Side-chain swaps in a minibinder against a copper-binding protein

The target is a copper-binding protein from Sulfitobacter sabulilitoris.

Target sequence: MMVLRATTALGSRKTGACPMLMITRRSAVLAPLAAVFVPTPARSALRHEVVIRNMAFQPASLSIRPGDSVTWVNRGLSRHTVTGTQGRWNTGVLPPGSAATVTFTELGTHAYFCSIHPSMKGRIIVN

Starting binder: QNDDGEERAIYNRLYYYYRLSLDNDNPQYLLTAIADIKRRYSDPEIQSAASDFEYEYRRRMRQ

The predicted pose of the binder on its target:
Amino acid sequence: MMVLRATTALGSRKTGACPMLMITRRSAVLAPLAAVFVPTPARSALRHEVVIRNMAFQPASLSIRPGDSVTWVNRGLSRHTVTGTQGRWNTGVLPPGSAATVTFTELGTHAYFCSIHPSMKGRIIVN
Amino acid sequence: QNDDGEERAIYNRLYYYYRLSLDNDNPQYLLTAIADIKRRYSDPEIQSAASDFEYEYRRRMRQ
């Protein structure tokens, strides 16, 4: 079982007319030689892995960049969760052999634990 | 020597008795297996796996 967080916050965007809604009026007035900048290619988001085994998260501390994702893979014998300490996110129950992915966009330290085995702790550091 | 292989075998044994208990509506198959495994193996991973099977059995019986 896999938990995907689609950060398609745009899901209901009707403004896809951005190329549309402002073209006819604003650009015509100040068609300054609008600098046609080739946009810098977006950095590809990376996927990182944390293994759950031996009643632990491995690695217990992981540093990533904003927009990256982390996949927890349960290679142990027990069910586990990855539960954000502040309750903002959690994977639900991960049976043995299952995996879940969470995407992190906010800077800072995201501490988490297994709600079934609370002494199992970890953190994601978004820099 | 292959700890992963032995752990998998223990998990498979627990699963077998879990299914046997469900299929026969008789918790004793699973509970006997759990007691034996918890007595034989002190490894926290194995202890937790055995407890998980008891939890899942009881959860299924509530439904």
């Amino acid at each position: 079982m896999m938990v995907l967080r689609a950060t398609t916050a745009l899901g209901s965007r009707k403004t896809g007319a951005c190329p549309m809604l402002m073209i006819t009026r604003r650009s015509a007035v100040l068609a300054p030689l609008a600098a046609v900048f080739v946009p810098t290619p977006a950095r590809s988001a990376l996927r990182h892995e944390v293994v759950i085994r031996n009643m632990a998260f491995q690695p217990a501390s992981l540093s990533i960049r904003p927009g990256d994702s982390v996949t927890w893979v349960n290679r142990g014998l027990s069910r586990h969760t990855v539960t954000g300490t502040q309750g903002r996110w959690n994977t639900g129950v991960l049976p043995p052999g299952s995996a879940a992915t969470v995407t992190f966009t906010e800077l800072g330290t995201h501490a988490y634990f297994c709600s079934i085995h609370p002494s199992m702790k970890g953190r994601i550091i978004v820099n | 020597q292959n700890d992963d292989g032995e752990e998998r075998a223990i998990y498979n044994r627990l699963y077998y008795y879990y299914r046997l208990s469900l299929d026969n509506d008789n918790p004793q198959y699973l509970l006997t297996a759990i007691a034996d495994i918890k007595r034989r193996y002190s490894d926290p991973e194995i202890q937790s796996a055995a407890s998980d099977f008891e939890y899942e059995y009881r959860r299924r019986m509530r439904q």

All structures and binding outcomes here are computed, not measured.

1. The binder's Glu45, in helix 3, hydrogen-bonds to the backbone of target Asn54, Met55 and Leu77 and rests against Gly76 and Leu77. Is the E45D variant predicted to bind more or less avidly than the start? Result: far less avidly, so the start remains the working design. The variant cannot be placed reliably on the target. Aspartate keeps the charge but is one carbon shorter, which suggests that reach matters.

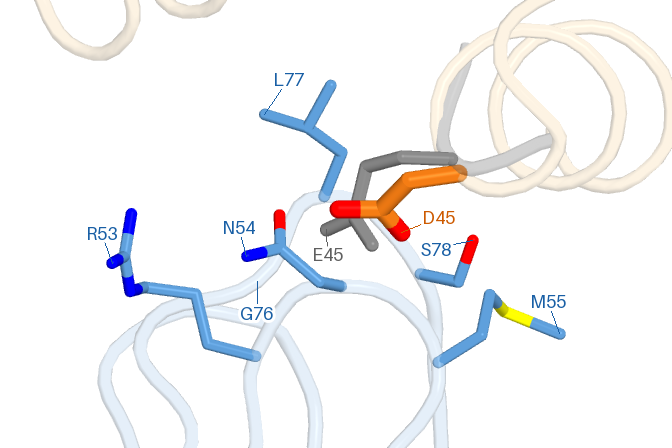
E45D, with the old side chain gray, the new one orange, and target residues including Asn54, Met55 and Leu77 blue. Only one of the repeated predictions is pictured each time, with dashes for its possible hydrogen bonds; the discussion ignores those that don't recur across predictions.

2. Next door, binder Ile46 makes no lasting target contact. Should we expect I46R to keep, gain or lose binding? Result: a large predicted loss, and Ile46 stays. No dependable binding arrangement emerges. Contacts do not explain this, though replacing a hydrophobic side chain with a charged one may disturb the binder's own packing.

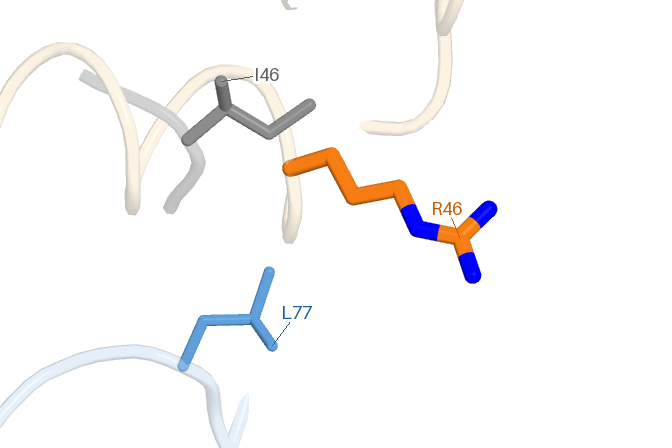
I46R beside target Leu77.

3. E45R puts a long, positive side chain where binder Glu45 meets the backbone of target Asn54, Met55 and Leu77. What's the verdict? Result: unfavourable, with far weaker predicted binding, so Glu45 stays. The variant's position is uncertain. Arginine donates hydrogen bonds where glutamate accepts them, so it probably cannot serve the same backbone groups.

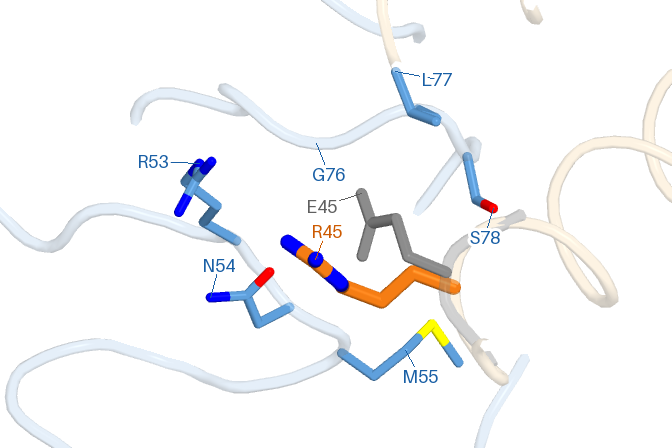
E45R overlaid on the earlier pose, near target Asn54, Met55 and Leu77.

4. Binder Glu56, further along helix 3, has no regular partner on the target. Does E56Q bind more or less avidly in the model? Result: less avidly, and the swap is dropped. The complex is no longer predicted with confidence, and the contacts offer no explanation.

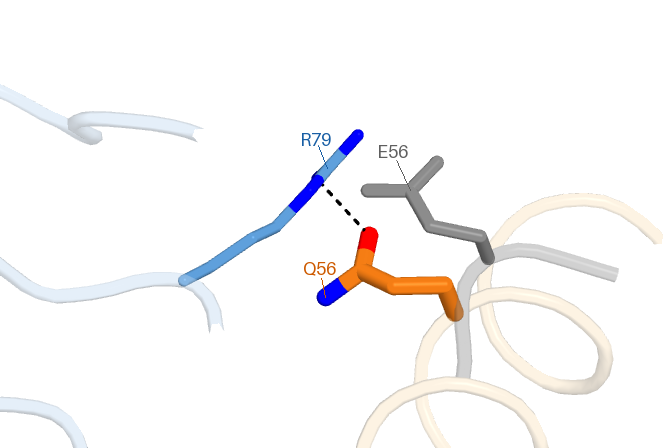
E56Q beside target Arg79.

5. Binder Ala49 lies against target Leu77, and its backbone hydrogen-bonds to target Ser78. Is A49L expected to keep, gain or lose binding? Result: it is predicted to lose a great deal, so Ala49 remains. No convincing fit is found, perhaps because the helix sits too close to the target loop to make room for leucine.

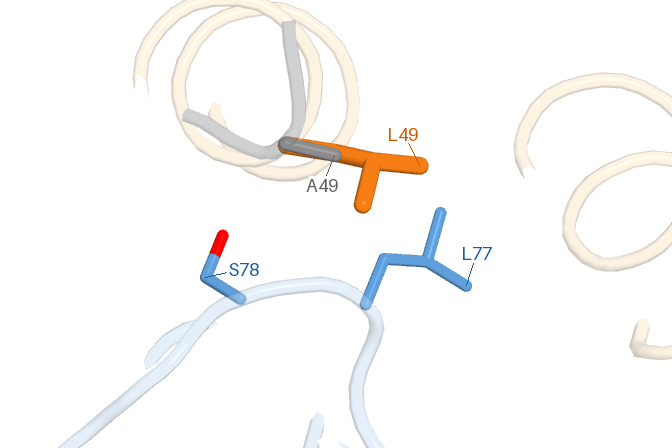
A49L overlaid on the earlier pose, near target Leu77 and Ser78.

6. In helix 1, binder Glu7 forms a salt bridge with target Arg53 and touches Leu77. What's the verdict on the charge reversal E7K? Result: favourable, as predicted binding improves, and Lys7 joins the working design. It keeps the Leu77 contact and trades the salt bridge for a hydrogen bond to target Asn54. Binder Glu45 now leans on target Met55 instead of bonding to its backbone, and binder Asp52 gains a hydrogen bond to target Ser78. This adjusted fit apparently outweighs the lost charge pair.

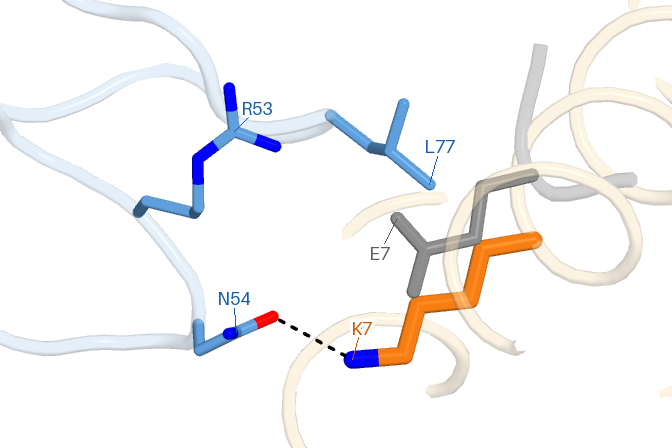
E7K with target Arg53, Asn54 and Leu77.

7. Binder Glu45 bonds to the backbone of target Asn54 and Leu77. Binder Asp52 bonds to target Ser78 and holds Arg79 through a backbone hydrogen bond, packing and a salt bridge. With E45Q and D52N together, is modelled binding more or less avid? Result: far less avid, and neither swap is kept. The binder has no trustworthy placement. Neutral amides likely replace these carboxylates poorly, although the two effects cannot be separated.

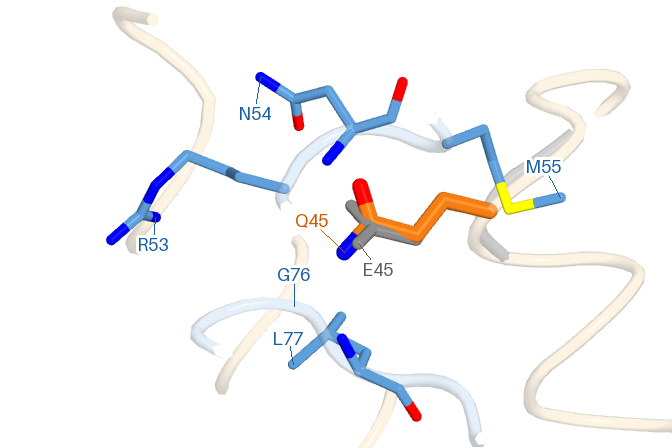
E45Q overlaid on the earlier pose, near target Asn54, Met55 and Leu77.

8. Binder Lys7 contacts target Asn54 and Leu77, while binder Asp23 lies away from the interface. Should K7E with D23E keep, gain or lose binding? Result: a predicted loss, so the working design stands. Glu7 recovers its salt bridge with target Arg53, binder Asp52 loses its bond to target Ser78, and Glu23 finds no partner. Given variant 6, the return to Glu7 is the likely cause.

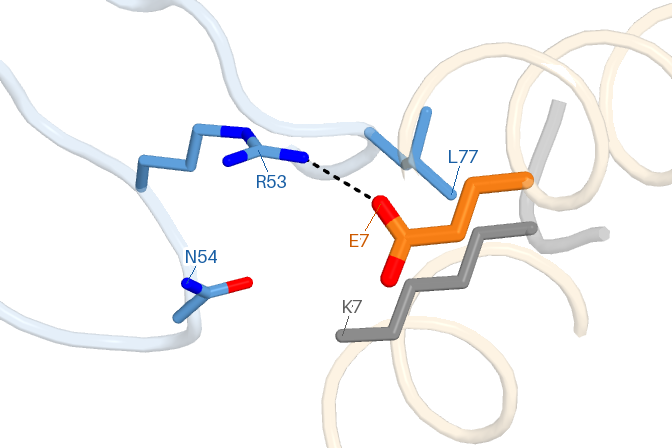
K7E with target Arg53, Asn54 and Leu77.

9. Binder Asp4, in helix 1, forms a salt bridge with target Arg53. What's the verdict on lengthening it with D4E? Result: neutral, with predicted binding about the same, and Asp4 is retained. Glu4 makes no persistent contact, which suggests that this salt bridge contributes little.

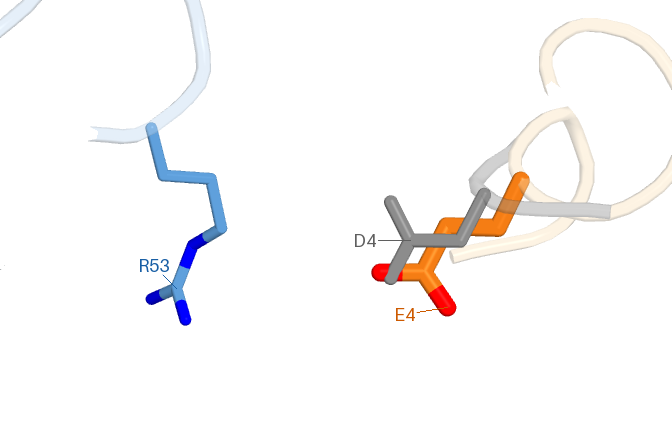
D4E beside target Arg53.

10. D23A removes the charge from binder Asp23, a helix 1 residue with no target partner. Is the variant predicted to bind more or less avidly? Result: about equally avidly, and Asp23 stays. Alanine also sits clear of the target, presumably why so little changes.

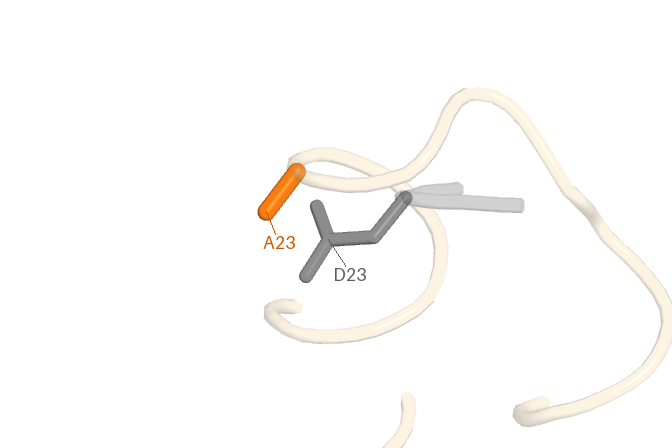
D23A, with no target residue close enough to draw.

11. Binder Tyr11 rests against target Leu77, and binder Glu45 bonds to the backbone of target Asn54 and Leu77. Do we expect Y11L with E45D to keep, gain or lose binding? Result: a heavy predicted loss, and both swaps are discarded. The binding geometry is left unresolved. E45D alone is very damaging in variant 1, so we cannot judge Y11L from this pair.

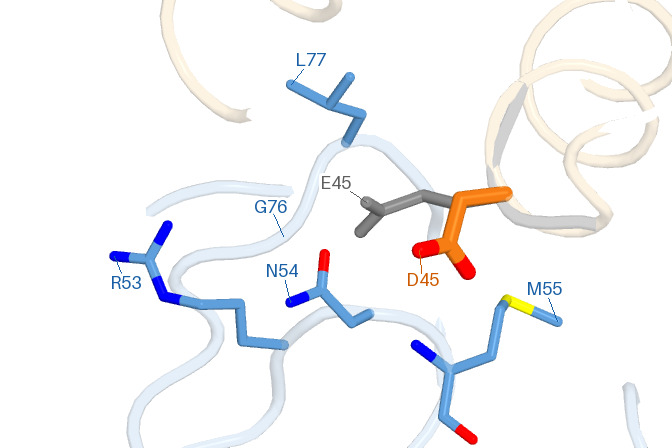
E45D overlaid on the earlier pose, near target Asn54, Met55 and Leu77.

12. Binder Asp52 engages target Ser78 and both the backbone and side chain of Arg79. What's the verdict on D52Y? Result: unfavourable, with much weaker computed binding, so Asp52 remains. No reliable complex is predicted. A bulky, neutral ring cannot form the salt bridge and probably fits poorly against the loop.

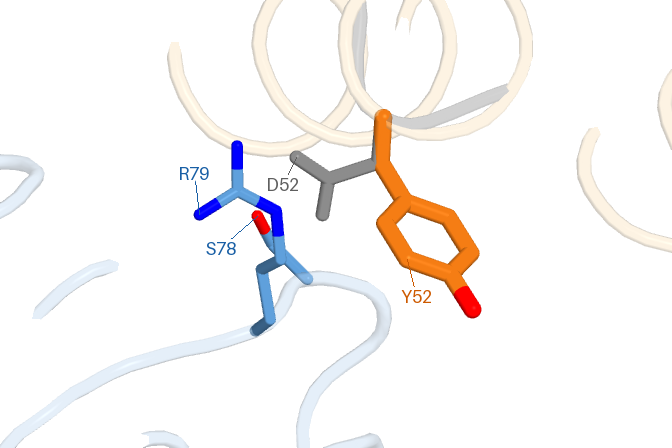
D52Y overlaid on the earlier pose, near target Ser78 and Arg79.

13. E56Y places an aromatic ring at binder Glu56, which has no lasting target contact. Is modelled binding more or less avid? Result: more avid, and Tyr56 joins Lys7 in the working design. The ring just grazes target Arg79 and Pro96. Since glutamine also removes the charge yet fares worse, the gain plausibly comes from the ring, light as its contacts are.

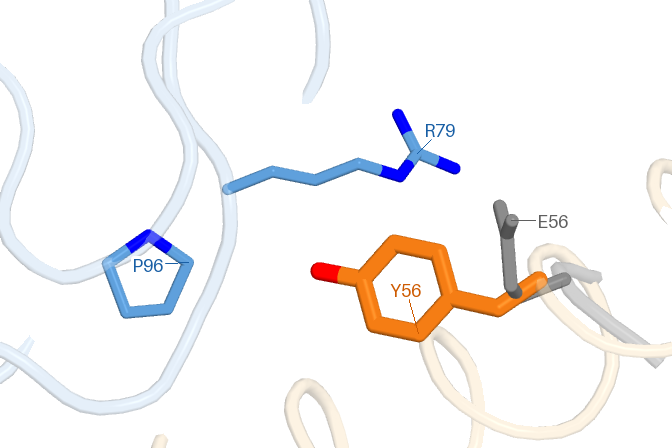
E56Y with target Arg79 and Pro96.

14. The neighbouring binder residue, Tyr55, lies against target Arg79. Is Y55N expected to keep, gain or lose binding? Result: it is predicted to lose binding, and Tyr55 stays. Asparagine only brushes Arg79, so the broad face of tyrosine seems the better support for that long side chain.

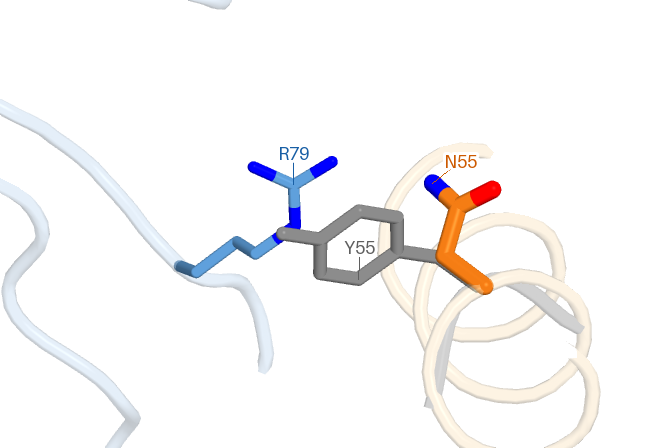
Y55N beside target Arg79.

15. Binder Ser48 nestles against target Met55 and hydrogen-bonds to Ser78 and His117. What's the verdict on S48Q? Result: unfavourable, with a steep drop in predicted binding, so Ser48 is kept. Where the variant would sit is unclear. Glutamine can also hydrogen-bond, but is probably too long for this space.

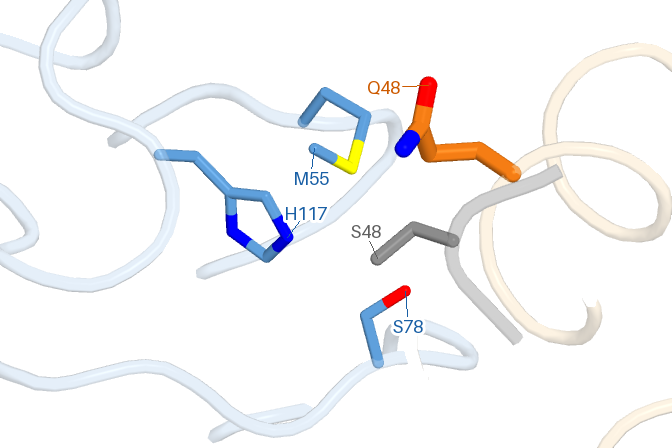
S48Q overlaid on the earlier pose, near target Met55, Ser78 and His117.

16. Neither binder Asn2, in a loop, nor binder Arg59, in helix 3, touches the target consistently. With N2L and R59E together, is computed binding more or less avid? Result: more avid, and both swaps enter the working design. Neither new residue gains a target partner, so contacts do not explain the improvement, and neither swap can be credited alone.

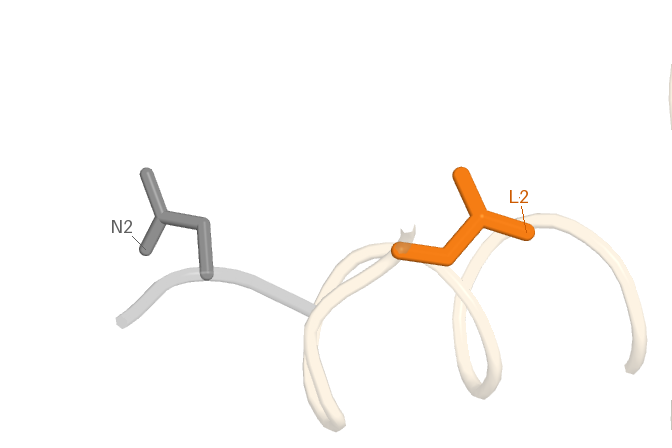
N2L, with the old binder overlaid on the new pose and no target residue close enough to draw.

The best design overall carries N2L, E7K, E56Y and R59E. It is predicted to bind far better than the start, through a confidently modelled interface in which binder Tyr56 rests against target Arg79.

Final binder: QLDDGEKRAIYNRLYYYYRLSLDNDNPQYLLTAIADIKRRYSDPEIQSAASDFEYYYRERMRQ

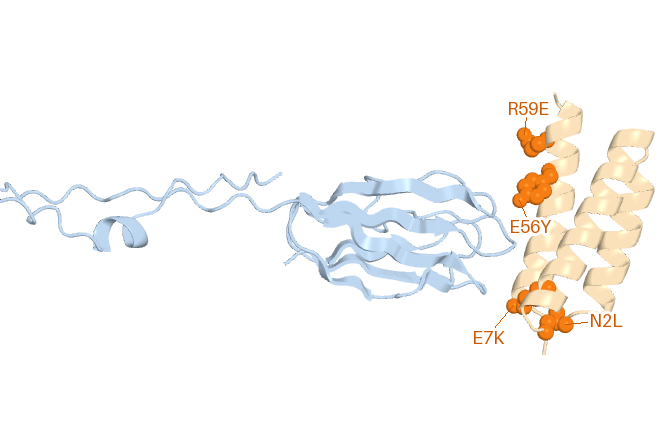
The whole final complex, with the target pale blue, the binder pale orange and side chains that differ from the start as orange spheres.

What, then, does this target want from a binder? The predictions favour two carboxylates on helix 3: glutamate at 45, long enough to reach the backbone of target Asn54 and Leu77, and aspartate at 52, facing target Ser78 and Arg79. Between them they favour small side chains, with serine at 48 bonding to target Ser78 and His117, and alanine at 49 fitting against Leu77.

Around this core, they favour tyrosines at binder positions 55 and 56 beside target Arg79, and lysine at 7 by target Asn54 and Leu77. Binder Tyr11 also covers Leu77, though its importance is untested in isolation, while salt bridges to target Arg53 appear dispensable. The predictions argue against shortening binder Glu45 or reversing its charge, neutralising both carboxylates together, adding bulk at 48, 49 or 52, placing arginine at 46, or using asparagine at 55 or glutamine at 56.